# Designing an antibody Fv against a bacterial ABC transporter domain-containing protein

Our target was a bacterial ABC transporter domain-containing protein: MGLLLEGPAFLADRSGRDNLRLLASIKGLANEDDCLAALRDVGLDPDDRRPYRKYSLGMKQRLGIAGALFERPSLLLLDEPTNALDADGVEMLKRLVRREQRRGATIVLACHAADILRELSHEVYHIAEGRIDGHEELRQP

We started from this antibody Fv: VH: QVQLQQSGAELVKPGASVKLSCKASGYPFTIHSMQWVKQRPGQGLEWIGEIYPIVDDTNYNQKFKGKATLTVDTSSSTAYMQLSSLTSEDSAVYYCANGNAGFNYWGQGTTLTVSS VL: DVVMTQTPLSLPVSLGDQASISCRSSQSIQESNGFSLLHWYLQKPGQSPKLLIYKTSNRASGVPDRFSGSGSGTDFTLKISRVEAEDLGVYFCSQITEESTTFGGGTKLEIK

Modelled complex:
Amino acid sequence: MGLLLEGPAFLADRSGRDNLRLLASIKGLANEDDCLAALRDVGLDPDDRRPYRKYSLGMKQRLGIAGALFERPSLLLLDEPTNALDADGVEMLKRLVRREQRRGATIVLACHAADILRELSHEVYHIAEGRIDGHEELRQP
Amino acid sequence: QVQLQQSGAELVKPGASVKLSCKASGYPFTIHSMQWVKQRPGQGLEWIGEIYPIVDDTNYNQKFKGKATLTVDTSSSTAYMQLSSLTSEDSAVYYCANGNAGFNYWGQGTTLTVSS
Amino acid sequence: DVVMTQTPLSLPVSLGDQASISCRSSQSIQESNGFSLLHWYLQKPGQSPKLLIYKTSNRASGVPDRFSGSGSGTDFTLKISRVEAEDLGVYFCSQITEESTTFGGGTKLEIK
Repeated sequence: MGLLLEGPAFLADRSGRDNLRLLASIKGLANEDDCLAALRDVGLDPDDRRPYRKYSLGMKQRLGIAGALFERPSLLLLDEPTNALDADGVEMLKRLVRREQRRGATIVLACHAADILRELSHEVYHIAEGRIDGHEELRQP
Repeated sequence: QVQLQQSGAELVKPGASVKLSCKASGYPFTIHSMQWVKQRPGQGLEWIGEIYPIVDDTNYNQKFKGKATLTVDTSSSTAYMQLSSLTSEDSAVYYCANGNAGFNYWGQGTTLTVSS
Repeated sequence: DVVMTQTPLSLPVSLGDQASISCRSSQSIQESNGFSLLHWYLQKPGQSPKLLIYKTSNRASGVPDRFSGSGSGTDFTLKISRVEAEDLGVYFCSQITEESTTFGGGTKLEIK
């Protein structure tokens, strides 16, 4: 699952590239080329050595989007993904969302996230209950 | 289970406009794109365009810009395609399809006949 | 735009034969991550198209293992190891890029 949530997600003293490398080392799902491509996809310079703490809010948001996408997850949850983005950043985000849906990812945006997550969880839990053991359904709103 | 239910056959005169509908059920409407495809009798499949409800964005085949207009009503989980300035070349079966790593689910098709 | 050229246009077979259908793109459709968004569909008479193979080689749910897809770059192939009566119809390939979706012209699989 790829997540873009409010709050710090990256090491303040490391570059965007080094932060993505660290995340990739945890699961081993992305290589160096994936990190570089993700930075370019969000309009960040992969060779920018500045630490994350020196990024503008827009750059921090772009790195968050790269971090959510670069491991090619089947499910993406993006909380307020347009925050701090200018018009070019919003168009970049729309292009990336379309690309991820074309490859078969499920994407949930913040303005509908709670309702969509509840619906998906209800369907998955109902199928498991009907096949496995009768766990309580997620039917209370 | 995913279903795409299209509106019924249309018989229209040249120069008119028509609005075709595609109602989706069995999945959260915004998690997939909606795709539109034309098929004339004895011919192959021709992509018209797509709409991404999640970001309210459209992309058209250049050939259909100015001919087709794609919209959605998320509250009813329905996609629409309006075709304008109809000619006999617009007579075809029109499909909607759910876009998710290929076109996984297709509507039954709507036959449009443009005849004087 | 990417042009998809599909051959043959008509493929007459006997039941139990192996069938092979080719789809060629005018330029590479491989994404930077190595995947090609090249899909195959079957349309039976009077029916909507149905997805058979997605992303070059992945079978859609419920598609028998006698169907296989392969290829890279510009050249892609759909194979049916043993044709059955339910396999008859028109086969289409498609590609998806950021700009457009393009279908091949179709291959009619029919009995000799």

Every structure here, and every verdict on whether binding rose, fell or held, came from computation rather than measurement.

## Light-chain CDR3 and the heavy-chain loops

The first step was light-chain T97N, numbering sequentially along each chain. Thr97 only grazed the target's Arg102. Predicted binding was essentially unchanged. The pose shifted, but asparagine made the same marginal contact, so the starting design stayed.

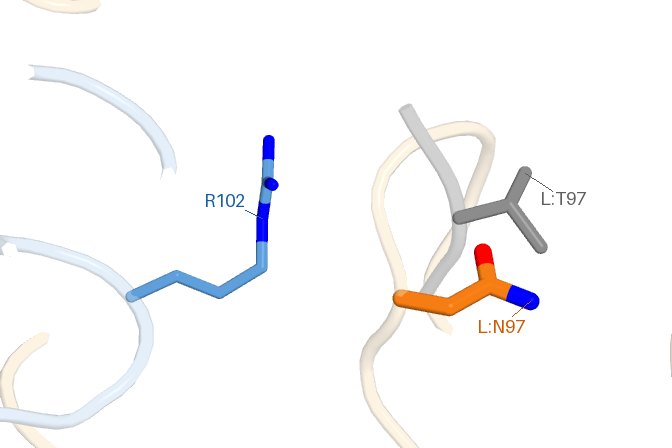
Light-chain T97N beside target Arg102, with the old side chain gray, the new one orange and the target blue. Throughout, dashed lines are the polar contacts of just the one model drawn; the text counts only contacts that most of the models share.

Next came heavy-chain I54Y. Ile54 rested against a hydrophobic patch formed by the target's Val97, Ile107 and Leu109. Predicted binding was greatly reduced, and the variant could not be placed reliably on the target. Tyrosine may have been too bulky and polar for that patch.

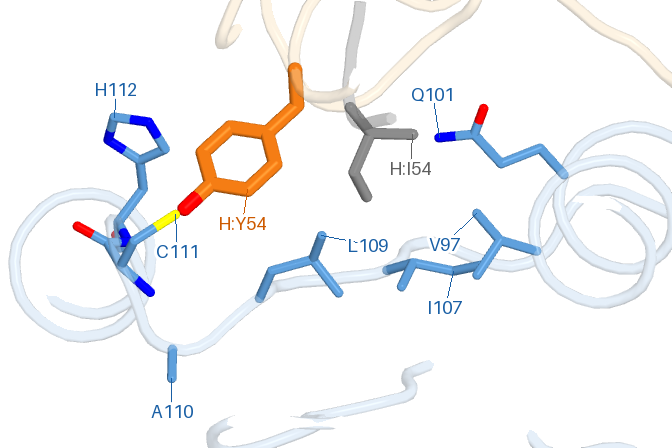
Heavy-chain I54Y, overlaid on the earlier pose, near target Val97, Ile107 and Leu109.

The third step paired heavy-chain Y52D and A101F. Tyr52 lay against the target's Arg98 and Gln101, while heavy-chain Ala101 shared a backbone-to-backbone hydrogen bond with target Arg102. Together they sharply reduced predicted binding, leaving no trustworthy structure. Losing one ring or crowding in another could each have been responsible.

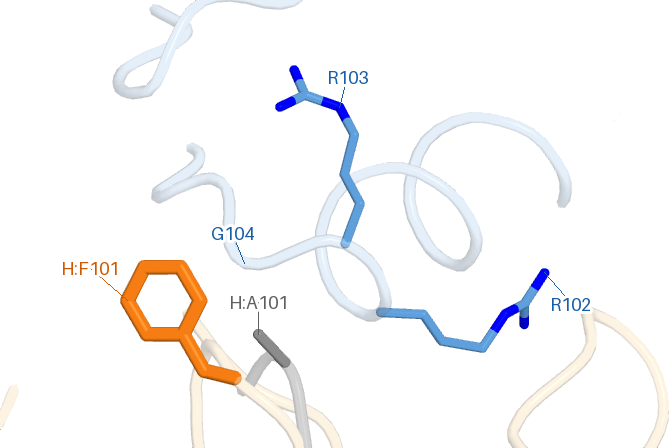
Heavy-chain A101F, overlaid on the earlier pose, near target Arg102, Arg103 and Gly104.

Then came heavy-chain I54G and D57F, changing the isoleucine on the hydrophobic patch and an aspartate that formed a salt bridge with target Arg98. Again predicted binding was much reduced, with no dependable pose. Glycine offers no side chain to pack and phenylalanine no charge to pair, so either loss might have mattered.

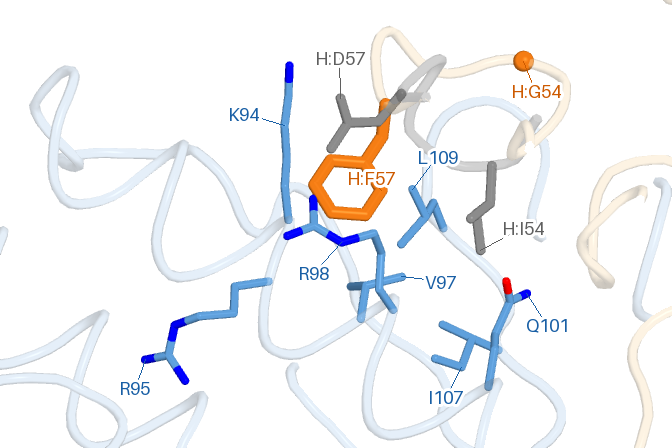
Heavy-chain I54G and D57F, overlaid on the earlier pose, near target Val97, Arg98, Ile107 and Leu109.

## Around the target's Arg102

The fifth step, still from the starting design, combined heavy-chain Y52F with light-chain S32G and I96V. The tyrosine touched target Arg98 and Gln101, the serine had no lasting contact, and the isoleucine leaned on target Arg102. Predicted binding improved, and this became the best design so far.

In a shifted pose, heavy-chain Phe52 kept the tyrosine's partners and also reached target Arg102. Light-chain Val96 still touched that arginine, while light-chain Gly32 had no steady partner. The arginine also gained a salt bridge with heavy-chain Glu50 and a backbone hydrogen bond from light-chain Glu98. A better seat for it plausibly explained the gain, though this step alone could not credit any one mutation.

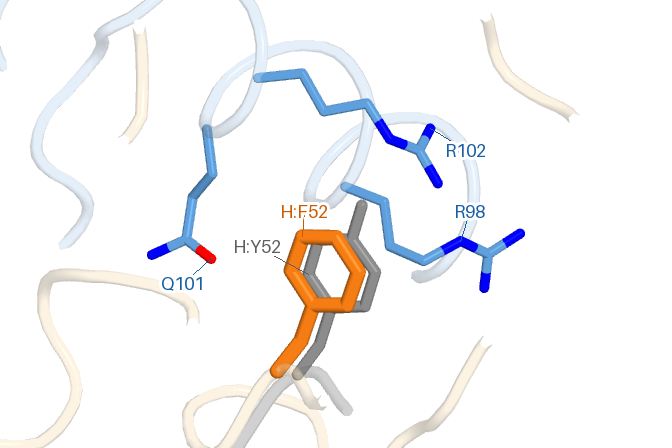
Heavy-chain Y52F with target Arg98, Gln101 and Arg102.

Light-chain V96I then put isoleucine back where valine met target Arg102. Predicted binding was reduced, so valine stayed. Isoleucine touched the same residue, and the contacts did not explain the difference. Still, this isolated valine as a contributor, perhaps because its smaller side chain left the arginine room to settle.

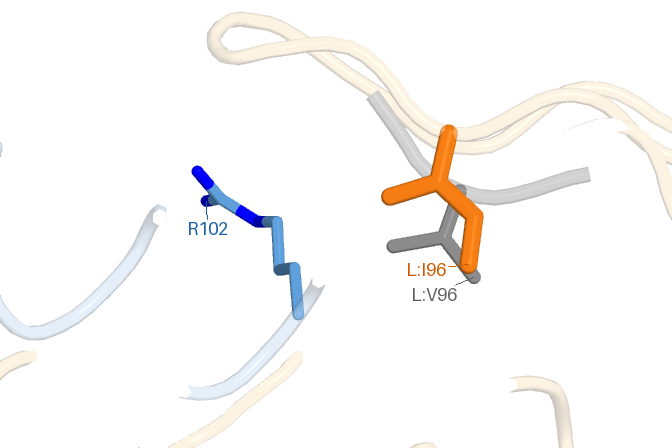
Light-chain V96I beside target Arg102.

The seventh step brought heavy-chain T30S and F52L with light-chain E98V. The threonine's backbone bonded to target Gln101, and the phenylalanine lay across target Arg98, Gln101 and Arg102. The glutamate touched target Arg95 and made its backbone bond to Arg102. The result was a large reduction in predicted binding, without a reliable pose. Loss of the flat ring, or of a negative charge among arginines, was a plausible cause.

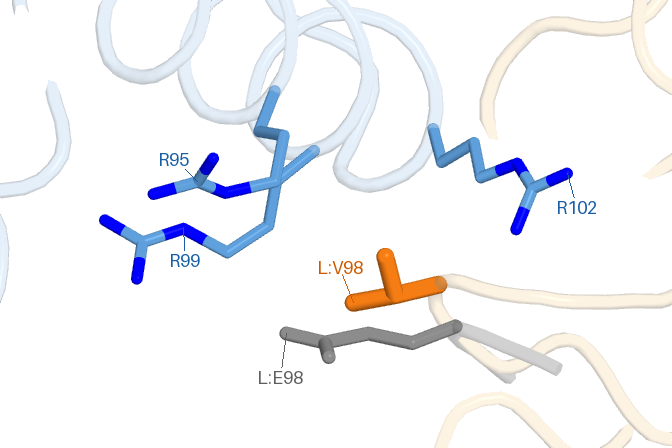
Light-chain E98V near target Arg95, Arg99 and Arg102.

## Heavy-chain CDR3 and light-chain CDR1

Heavy-chain F103E changed a phenylalanine that had no consistent contact with the target. Predicted binding improved, and the mutation was carried forward. The glutamate had no steady contact either, but the pose moved. Heavy-chain His32 now met target Thr106, heavy-chain Asp57 packed against target Arg98, and the backbone of light-chain Thr97 bonded to target Arg102, which lost its contact with light-chain Leu37. The effect was presumably indirect, through loop shape or added negative charge near a positive surface.

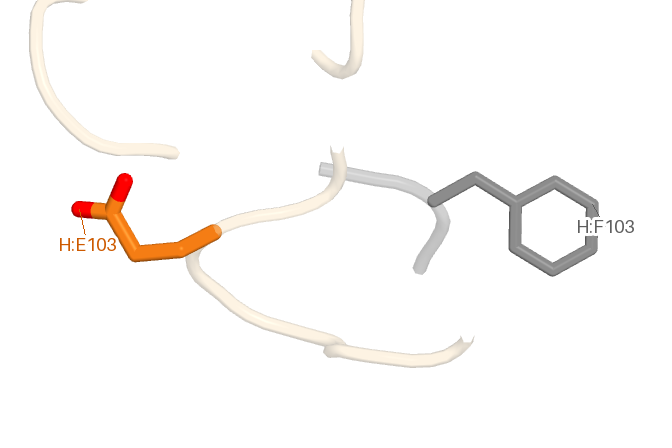
Heavy-chain F103E, with the old binder overlaid on the new pose and no target residue close enough to draw.

The ninth step joined light-chain N33Y and T97N. Asn33 hydrogen-bonded to target Asp34 and touched target Arg72, while the threonine had its backbone bond to target Arg102. This pair improved predicted binding, giving a new best design so far.

Light-chain Tyr33 lay against the target's helical Ala37 and Asp41, hydrogen-bonding to the latter, and light-chain Asn97 kept the backbone bond. Light-chain Phe35 gained contacts with target Arg99 and Arg102, as did heavy-chain Ile54 with target Val97. Meanwhile, target Arg103 lost a salt bridge with light-chain Glu31 and a hydrogen bond from light-chain Lys55. Tyrosine, able both to pack and to bond, seemed the likelier contributor, but it was never tried alone.

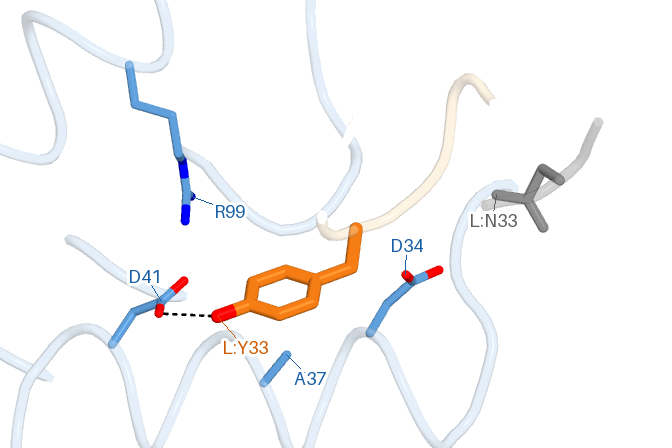
Light-chain N33Y, with the old binder overlaid on the new pose, near target Asp34, Ala37 and Asp41.

Next were heavy-chain I54F and light-chain Y33L and S100R. The isoleucine covered the hydrophobic patch, the tyrosine met target Ala37 and Asp41, and the serine's backbone bonded to target Arg102. Predicted binding was strongly reduced.

Heavy-chain Phe54 reached only Leu109 of the target's patch. Light-chain Leu33 lay against target Ala30, Glu71 and Arg72, and light-chain Phe35 left target Arg99, Arg102 and Arg103 for Arg72. Light-chain Arg100 preserved the backbone bond. Thinner packing on the patch and a displaced light-chain loop could both have contributed.

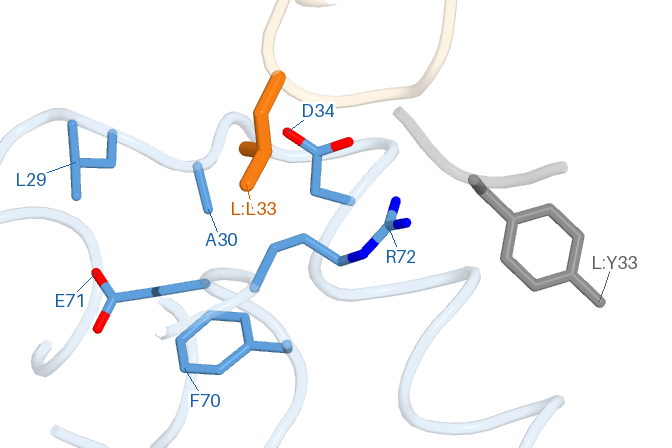
Light-chain Y33L, with the old binder overlaid on the new pose, near target Ala30, Glu71 and Arg72.

## Along the target's arginine-rich helix

The eleventh step combined heavy-chain S33R with light-chain E98Y. The serine just brushed target Gln101. The glutamate by now formed a salt bridge with target Arg95, touched Arg99 and bonded through its backbone to Arg102. A steep reduction in predicted binding followed, and no pose was convincing. Adding a positive charge while removing a negative one probably suited this helix poorly, though bulk may also have mattered.

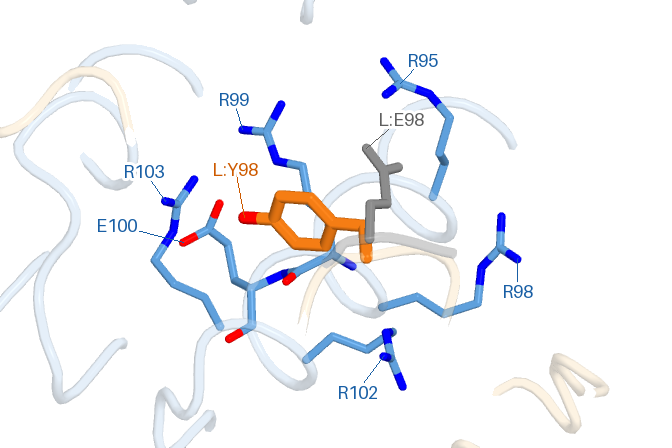
Light-chain E98Y, overlaid on the earlier pose, near target Arg95, Arg99 and Arg102.

Light-chain V96E then replaced the valine resting on target Arg102. Predicted binding was greatly reduced, with no reliable complex to inspect. You might have expected a salt bridge, but this spot apparently favored a small nonpolar side chain, and burying a charge can be costly.

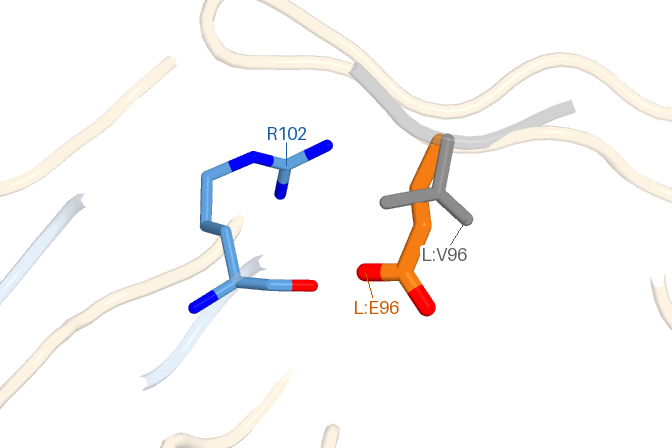
Light-chain V96E, overlaid on the earlier pose, beside target Arg102.

Heavy-chain E50R and I54S came next, with light-chain Y33A. The glutamate paired with target Arg102, the isoleucine sat on the hydrophobic patch, and the tyrosine touched target Ala37 and Asp41. These mutations severely reduced predicted binding and left the pose uncertain. Charge repulsion and lost packing were both plausible, and could not be separated.

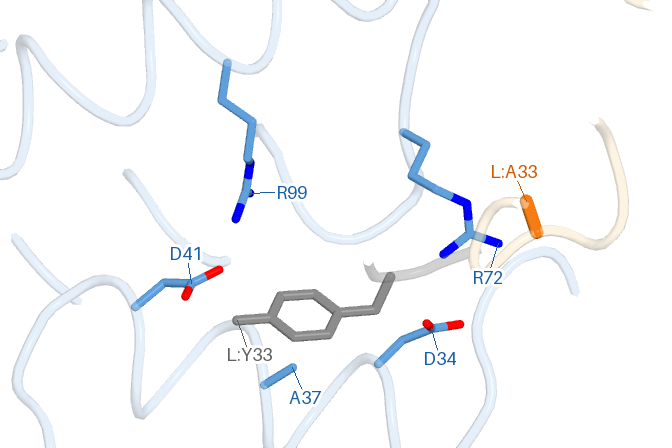
Light-chain Y33A, overlaid on the earlier pose, near target Ala37 and Asp41.

The fourteenth step paired heavy-chain F52L with light-chain G32S. The phenylalanine spanned target Arg98, Gln101 and Arg102, and the glycine's backbone now bonded to target Arg103. Predicted binding was much reduced, and no dependable pose emerged. Every variant lacking a ring at heavy-chain position 52 fared badly, suggesting that the ring mattered, although each carried other mutations. Serine may also have disturbed a backbone shape that glycine allowed.

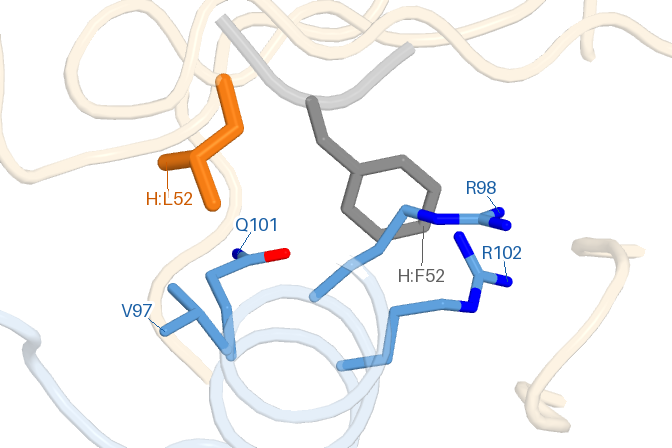
Heavy-chain F52L with target Val97, Arg98, Gln101 and Arg102.

## The whole interface

The overall best design came from the ninth step, carrying heavy-chain Y52F and F103E and light-chain S32G, N33Y, I96V and T97N. Its predicted binding was greatly improved over the start, with moderate confidence in the modelled interface.

Its sequence was: VH: QVQLQQSGAELVKPGASVKLSCKASGYPFTIHSMQWVKQRPGQGLEWIGEIFPIVDDTNYNQKFKGKATLTVDTSSSTAYMQLSSLTSEDSAVYYCANGNAGENYWGQGTTLTVSS VL: DVVMTQTPLSLPVSLGDQASISCRSSQSIQEGYGFSLLHWYLQKPGQSPKLLIYKTSNRASGVPDRFSGSGSGTDFTLKISRVEAEDLGVYFCSQVNEESTTFGGGTKLEIK

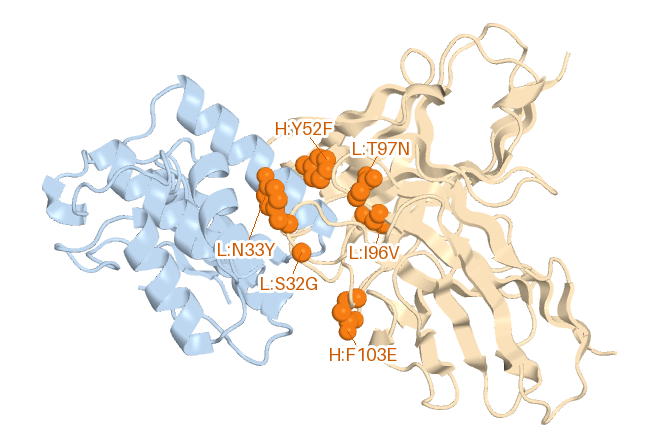
The final complex, with the target pale blue, the binder pale orange and the side chains that differ from the start as orange spheres.

So what did this target want? The predictions favored surrounding its Arg102 with an acid at heavy-chain 50, an aromatic ring at heavy-chain 52, a compact valine at light-chain 96, and backbone hydrogen bonds from light-chain 97, 98 and 100. They favored keeping acids at heavy-chain 57 and light-chain 98, opposite target Arg98 and Arg95, and isoleucine at heavy-chain 54 on the hydrophobic patch. Glycine and tyrosine at light-chain 32 and 33 belonged to the preferred design, and glutamate at heavy-chain 103 helped without a steady contact.

The clearest things to avoid, from single mutations, were tyrosine at heavy-chain 54 and isoleucine or glutamate at light-chain 96. With less certainty, because those mutations came in groups, the predictions also argued against removing the ring at heavy-chain 52, stripping away the acids, or pointing positive charge at the target's arginine-rich helix.